Designing a minibinder for UPF0102 protein A2731_02300

The target is UPF0102 protein A2731_02300 from Candidatus Buchananbacteria.

Target sequence: MSNNKKIGKSGERIAKWYFKNRGYQILETNYHTRQGEIDIICKKDMELVFVEVKTRTSTSFGYPEQAINEQKQKHLAEAIEKFVSEYQGQIELIRIDAICIQLNSHGKASIKHFENIIQDTNHNDFEN

Starting binder: FGEFLMERFRRKGLRRAVRALERLERAIEAGRLSERLFADALARVSDPKDRALLRFFFQMAEAQLQGRSPSASSDEGEDEEEVQ

Backbone model:
């Protein structure tokens, strides 16, 4: 097994527990579409959340602002389209989150959760 | 994503919503975000799931156009503050 695959699996496990512990219902993990995969799809209340998991080993590594480039937007939009077409539950809001998990070789994890990386934070902050 | 939404609204017989979305999509393709066209489209849609999809569509368009907006000056590489 490659180290990257083991590291990614650990990060996804941690991310799943992070959201479960915060009251989210996990709907899918490793959701595959023709365009790629979504790491976690979860829901809390009536808000459907698509989560990108970034796992890194512990080096001096900044948490990247996960600005969504055009290519990734396309992949996310198509995956969201497919999932929502099949989903039977009630949805009032959709958001995309990123969660960055930094592992060291001793099994310690540092977690940073970035909510709504497409910018859904109280729209009026532009004037400030 | 707009094509999916138009097809979905067509299947539901929401003809006015389709027209409003076409106008909104045309403006977005021209590089313009119109809150008025978005509000008009949203007013034609009552189903909460459809409203959530439409809101998400507009948010993605906003993020895409914001990433392409010419800032003043030349310092366009230096946006380091996501709001914390």
């Amino acid at each position: 097994m490659s180290n990257n695959k083991k590291i990614g699996k650990s990060g996804e496990r941690i991310a799943k527990w992070y959201f479960k512990n915060r009251g989210y219902q996990i709907l899918e993990t490793n959701y595959h579409t023709r365009q790629g995969e979504i790491d976690i799809i979860c829901k809390k209340d009536m808000e459907l959340v698509f989560v990108e998991v970034k796992t890194r080993t512990s080096t001096s590594f900044g948490y990247p602002e996960q600005a969504i480039n055009e290519q990734k937007q396309k992949h996310l939009a198509e995956a969201i389209e497919k999932f929502v077409s099949e989903y039977q539950g009630q949805i009032e809001l959709i958001r995309i989150d990123a969660i960055c998990i930094q592992l060291n070789s001793h099994g310690k994890a540092s977690i940073k959760h970035f909510e709504n990386i497409i910018q859904d934070t109280n729209h009026n902050d532009f004037e400030n | 994503f707009g094509e999916f939404l138009m097809e979905r609204f067509r299947r539901k017989g929401l003809r006015r919503a389709v027209r409003a979305l076409e106008r909104l999509e045309r403006a977005i393709e021209a590089g313009r975000l119109s809150e008025r066209l978005f509000a008009d489209a949203l007013a034609r849609v009552s189903d909460p799931k459809d409203r959530a999809l439409l809101r998400f569509f507009f948010q993605m368009a906003e993020a895409q156009l914001q990433g392409r907006s010419p800032s003043a000056s030349s310092d366009e590489g230096e946006d380091e503050e996501e709001v914390q």

All structures and binding outcomes here are computed predictions, not laboratory measurements.

Candidate 1. The binder edits are F to Y at position 4, K to A at position 49 and E to R at position 62. F4 rests on target E81, K49 hydrogen-bonds to the backbone of target V84, Y87 and I91, and E62 grazes target H123. The ranking is essentially unchanged, so the starting design remains the current lead. Y4 meets target E78, R62 makes no lasting contact, and A49 loses the hydrogen bonds. New salt bridges from binder R8 and R11 to target E81 may compensate.

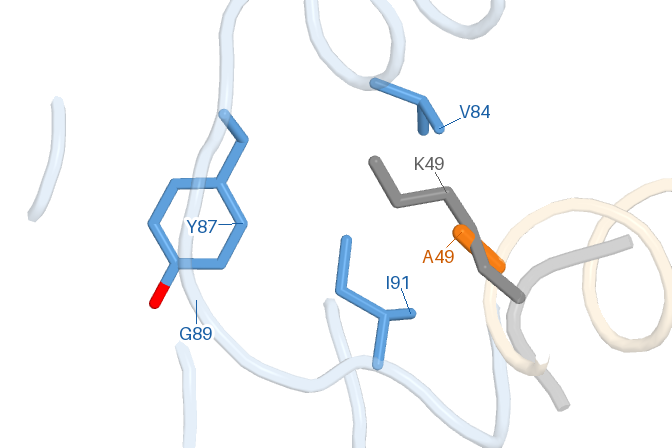
K to A at position 49, with the old side chain gray, the new one orange, and target V84, Y87, G89 and I91 blue. Here and below, any dashes link polar atoms that lie close in one sampled model; the text follows the consensus of the predictions, so the two can differ.

Candidate 2. The edits are F to A at position 4, A to N at position 52 and S to T at position 71. F4 touches target E81, A52 lies against target I91, E92, L93 and I94, and S71 has no steady partner. This candidate ranks far lower, with no reliable placement on the target. Asparagine may be too large for A52's niche, though losing the ring at position 4 could also matter.

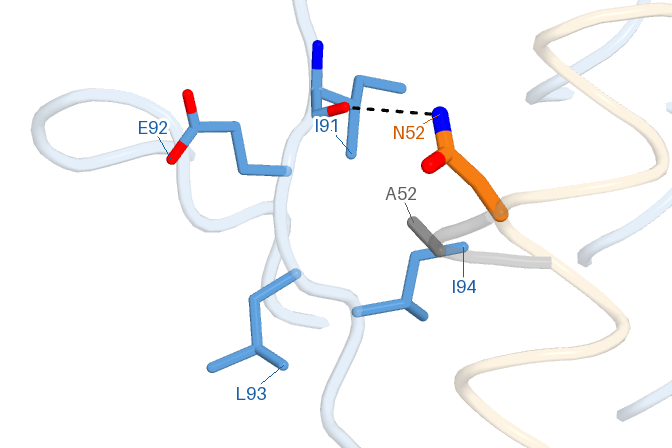
A to N at position 52, beside target I91, E92, L93 and I94.

Candidate 3. Here F goes to H at position 56 and R to K at position 68. F56, on the binder's fourth helix, sits among target I80, I94, I96 and I118, while R68 forms a salt bridge with target E70. The pair ranks lower, and the binding geometry becomes uncertain. Lysine keeps the charge, so the likelier problem is a polar histidine among hydrophobic isoleucines.

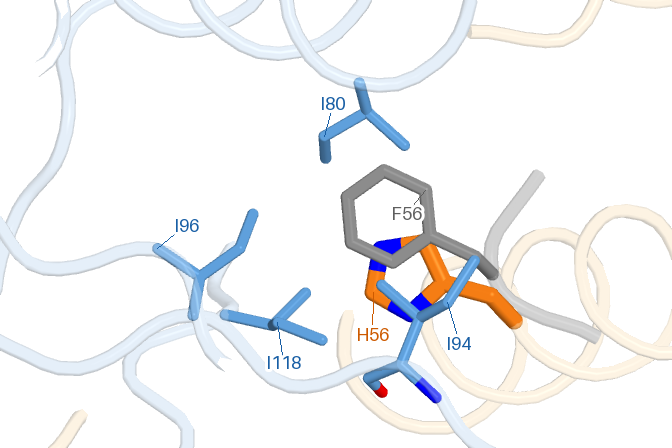
F to H at position 56, with target I80, I94, I96 and I118.

Candidate 4. The edits are L to A at position 33, a loop site without stable target contact, and Q to N at position 64, which skims target E70 and Q73. The result ranks higher and becomes the current lead. The binder shifts, A33 still has no partner, and N64 hydrogen-bonds to target Q73. The shorter amide may be better placed, although the edits are not tested separately.

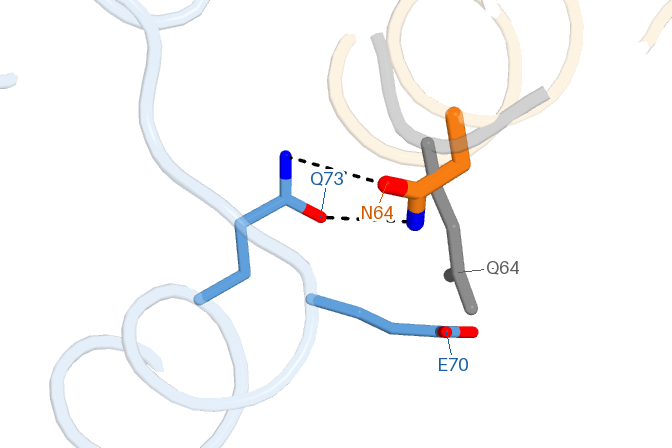
Q to N at position 64, near target E70 and Q73.

Candidate 5. This takes F to Y at position 1, K to I at position 49 and F to W at position 56. F1 covers target A77, I80 and E81, K49 engages target V84 and Y87, and F56 contacts target I80, I94 and I96. It ranks much lower, and no dependable complex emerges. Tryptophan may overfill the isoleucine patch, but the other edits could contribute.

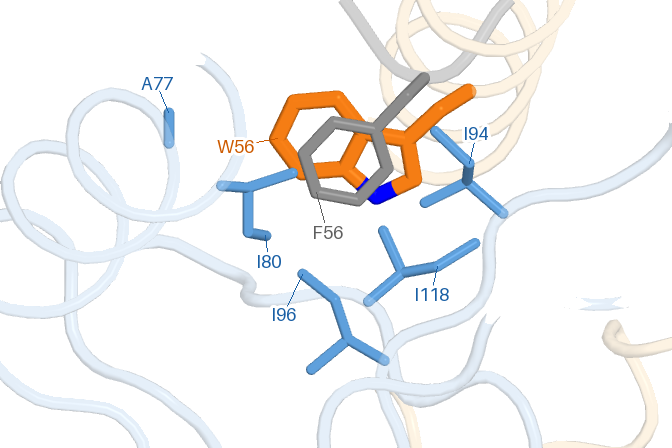
F to W at position 56, with target A77, I80, I94, I96 and I118.

Candidate 6. The edits, E to R at position 35 and D to P at position 75, replace residues with no consistent target contact. The candidate ranks about level, and the current lead stays. R35 reaches target F126, P75 meets target F114, and binder E81 pairs with target R22. These added contacts bring no evident predicted benefit.

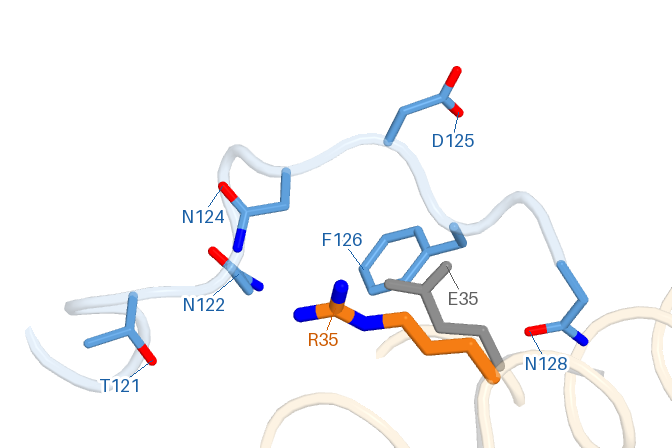
E to R at position 35, near target N124, D125 and F126.

Candidate 7. The edits are F to H at position 4, K to I at position 49 and A to Y at position 63. F4 leans on target E81, K49 touches target V84 and hydrogen-bonds to the Y87 backbone, and A63 hardly reaches target I118 and Q119. Ranking higher, this becomes the current lead. H4 hydrogen-bonds to target E81, while I49 keeps only V84. Y63 hydrogen-bonds to the target I68 backbone and joins binder M60 against I118. Filling that space plausibly helps, though the credit cannot be divided.

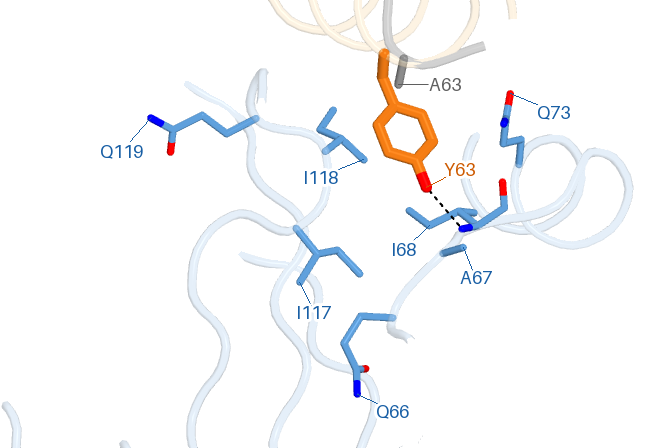
A to Y at position 63, with target I68, I118 and Q119.

Candidate 8. Here F becomes V at position 56, Q becomes I at position 66 and E becomes Y at position 82. F56 spans the isoleucine patch, Q66 brushes target T121, and E82 has no regular partner. The design ranks lower. V56 retains only target I94, binder A52 loses target E92, and neither I66 nor Y82 engages. Valine seems too short to cover the patch.

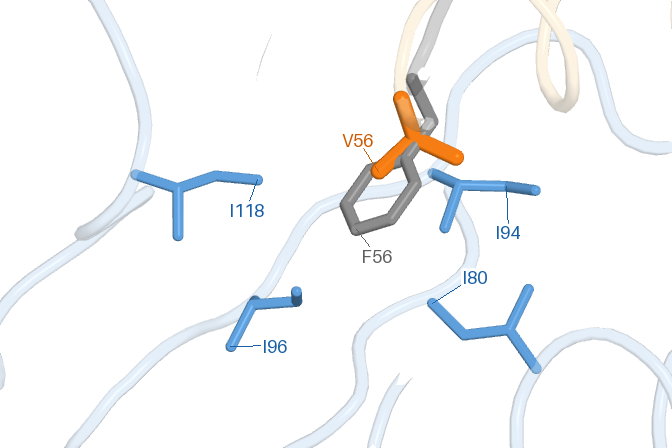
F to V at position 56, with target I80, I94, I96 and I118.

Candidate 9. The edits are F to M at position 1, P to L at position 48 and E to Q at position 78. F1 touches target A77, P48 grazes target I91, and binder E78 makes no steady contact. It ranks far lower, without a trustworthy binding geometry. The old contacts do not explain this; proline might help shape the fourth helix.

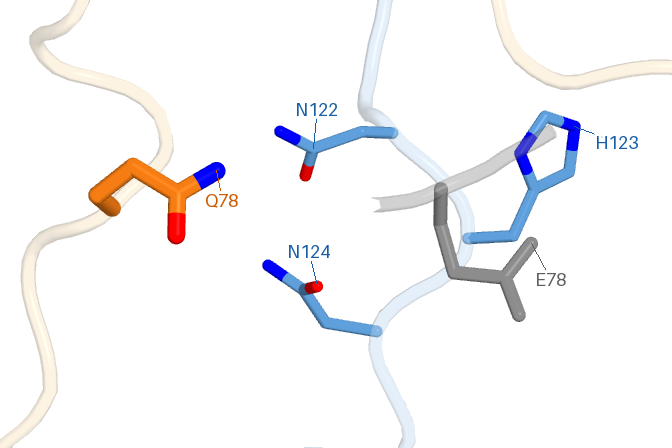
E to Q at position 78, overlaid on the earlier design's pose near target N122, H123 and N124.

Candidate 10. This takes F to L at position 1, I to V at position 49 and E to Y at position 78. F1 meets target A77, I49 meets target V84, and binder E78 lacks a partner. The ranking hardly moves, so candidate 7 remains the current lead. L1 only skims A77, V49 keeps V84, and Y78 finds no lasting contact. These positions appear fairly tolerant.

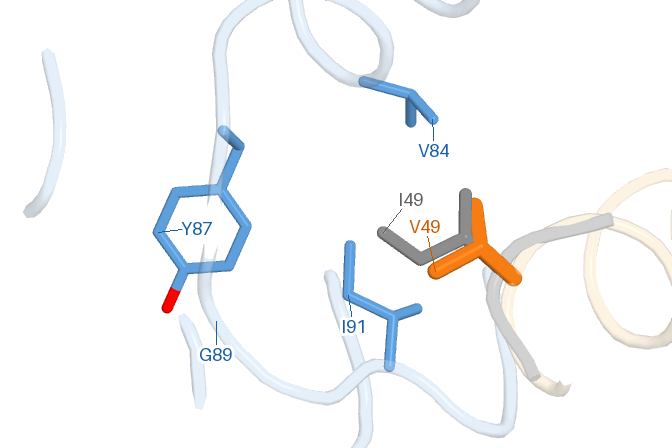
I to V at position 49, with target V84, Y87, G89 and I91.

Candidate 11. The edits are R to Q at position 8, L to Y at position 53 and E to Y at position 78. R8 brushes target V84 and S85, L53 nestles against target V84 and I94, and binder E78 has no steady contact. The candidate ranks much lower and cannot be placed reliably. Y78 was tolerated in candidate 10, so suspicion falls on crowding by Y53 or the lost charge at position 8.

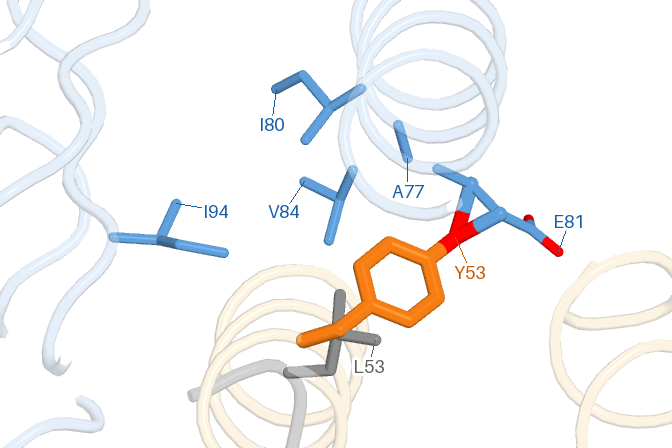
L to Y at position 53, with target I80, E81, V84 and I94.

Candidate 12. Here H goes to N at position 4, R to D at position 8 and P to S at position 48. H4 hydrogen-bonds to target E81, R8 lightly touches target V84 and S85, and P48 skims target I91. This ranks far lower. N4 and S48 preserve the old contacts, but D8 disengages and binder F1 leaves target A77. Aspartate may be repelled by target E81, although proline is again lost too.

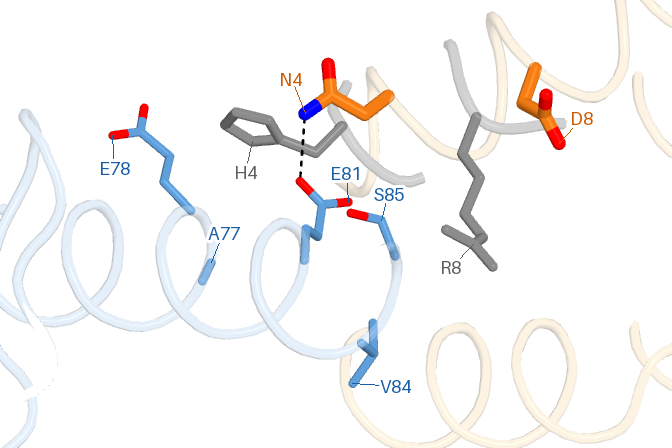
H to N at position 4 and R to D at position 8, near target E78, E81, V84 and S85.

Candidate 13. The edits are L to V at position 53, F to Y at position 56 and Q to E at position 66. L53 and F56 share target I94 within the hydrophobic patch, while Q66 grazes target T121. Together they rank much lower, leaving the placement uncertain. Valine may leave a gap, and tyrosine may bury an unpartnered hydroxyl.

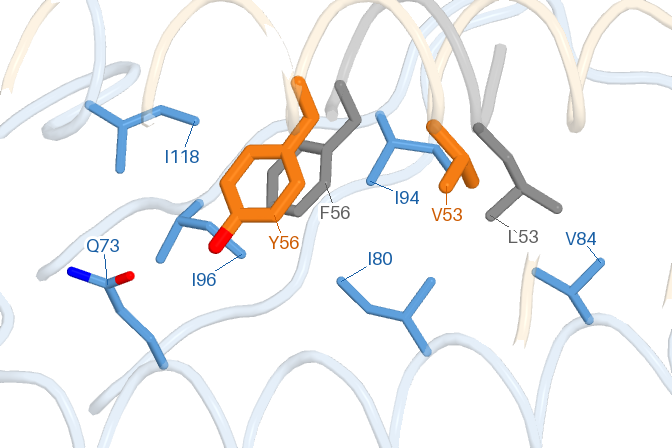
F to Y at position 56 and L to V at position 53, overlaid on the earlier design's pose with target I80, V84, I94 and I118.

Candidate 14. This takes F to L at position 1, A to V at position 52 and F to L at position 56. F1 touches target A77, A52 fits against target E92, L93 and I94, and F56 covers the isoleucines. It ranks far lower, with no well-defined complex. L1 was tolerated earlier, and the other edits stay hydrophobic, which suggests that shape matters at position 52, 56 or both.

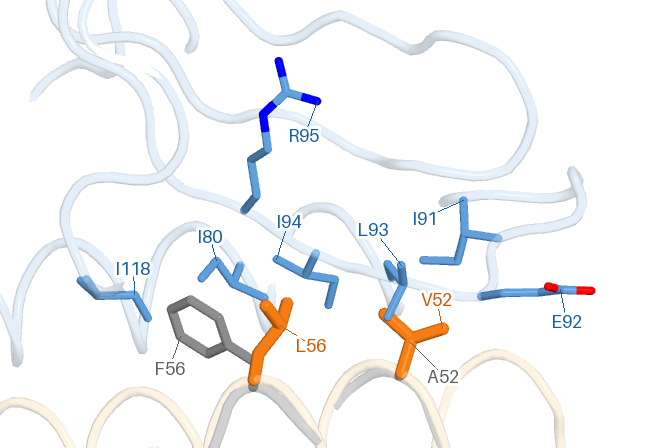
F to L at position 56 and A to V at position 52, overlaid on the earlier design's pose with target I80, E92, L93, I94 and I118.

Candidate 15. The edits are A to V at position 52, F to N at position 56 and Y to M at position 63. A52 and F56 both contact target I94, and Y63 holds target I68 and I118. The candidate ranks much lower. The binder sits differently: V52 meets target E81, V84 and I94, N56 hydrogen-bonds to the backbone of target G89 and I91, and M63 disengages. The new bonds apparently cannot replace the lost aromatic packing.

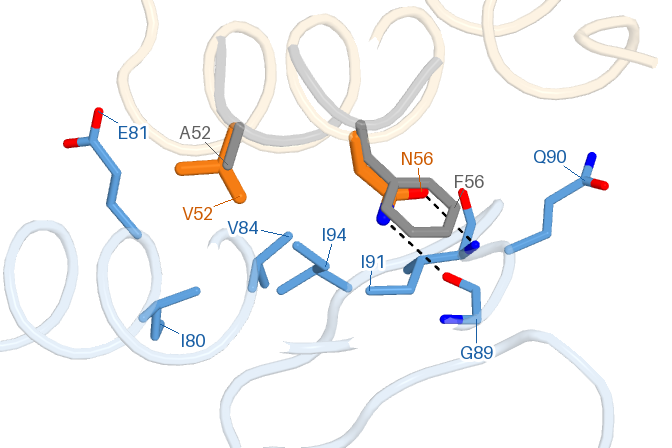
F to N at position 56 and A to V at position 52, with the old binder overlaid on the new pose near target V84, G89, I91 and I94.

Candidate 16. The edits are F to M at position 1, H to I at position 4 and I to K at position 49. F1 touches target A77, H4 hydrogen-bonds to target E81, and I49 rests on target V84. This ranks higher and becomes the current lead. M1 keeps A77, I4 spreads across target A77, E78 and E81, and K49 regains backbone hydrogen bonds to V84 and Y87. Binder R8 also hydrogen-bonds to target S85. Broader packing and the added bonds may both help.

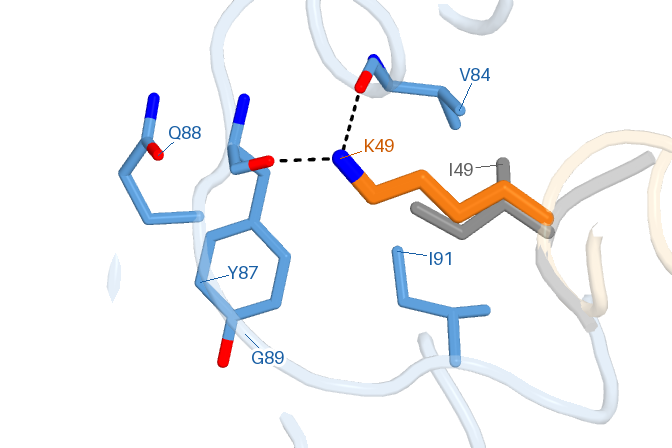
I to K at position 49, with target V84, Y87, Q88, G89 and I91.

Candidate 16 is the best design overall and ranks far higher than the start. It carries M1, I4, A33, Y63 and N64, with the original K49 restored.

Final binder: MGEILMERFRRKGLRRAVRALERLERAIEAGRASERLFADALARVSDPKDRALLRFFFQMAEYNLQGRSPSASSDEGEDEEEVQ

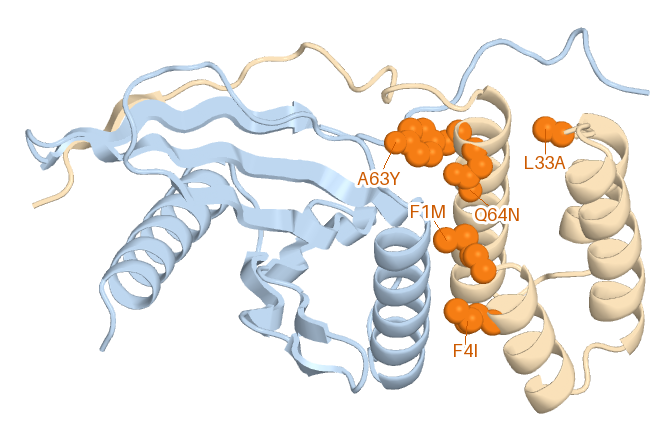
The final complex, with the target pale blue, the binder pale orange, and side chains that differ from the start as orange spheres.

For this target, the predictions favor a closely fitted hydrophobic core on the binder's fourth helix: phenylalanine at position 56 against target I80, I94, I96 and I118, leucine at 53 against V84 and I94, and a small alanine at 52 beside E92, L93 and I94. Every candidate altering these positions ranks lower, though always with accompanying edits.

Around that core, they favor binder Y63 and M60 on target I118, N64 bonding to target Q73, and K49 reaching the backbone of target V84 and Y87, although position 49 also tolerates nonpolar residues. At the binder's N-terminal end, hydrophobic M1 and I4 cover the target helix near A77, while positive R8 and R11 pair with target E81. The predictions argue against resizing the core residues or making them polar and, more tentatively, against removing R8's charge or replacing P48.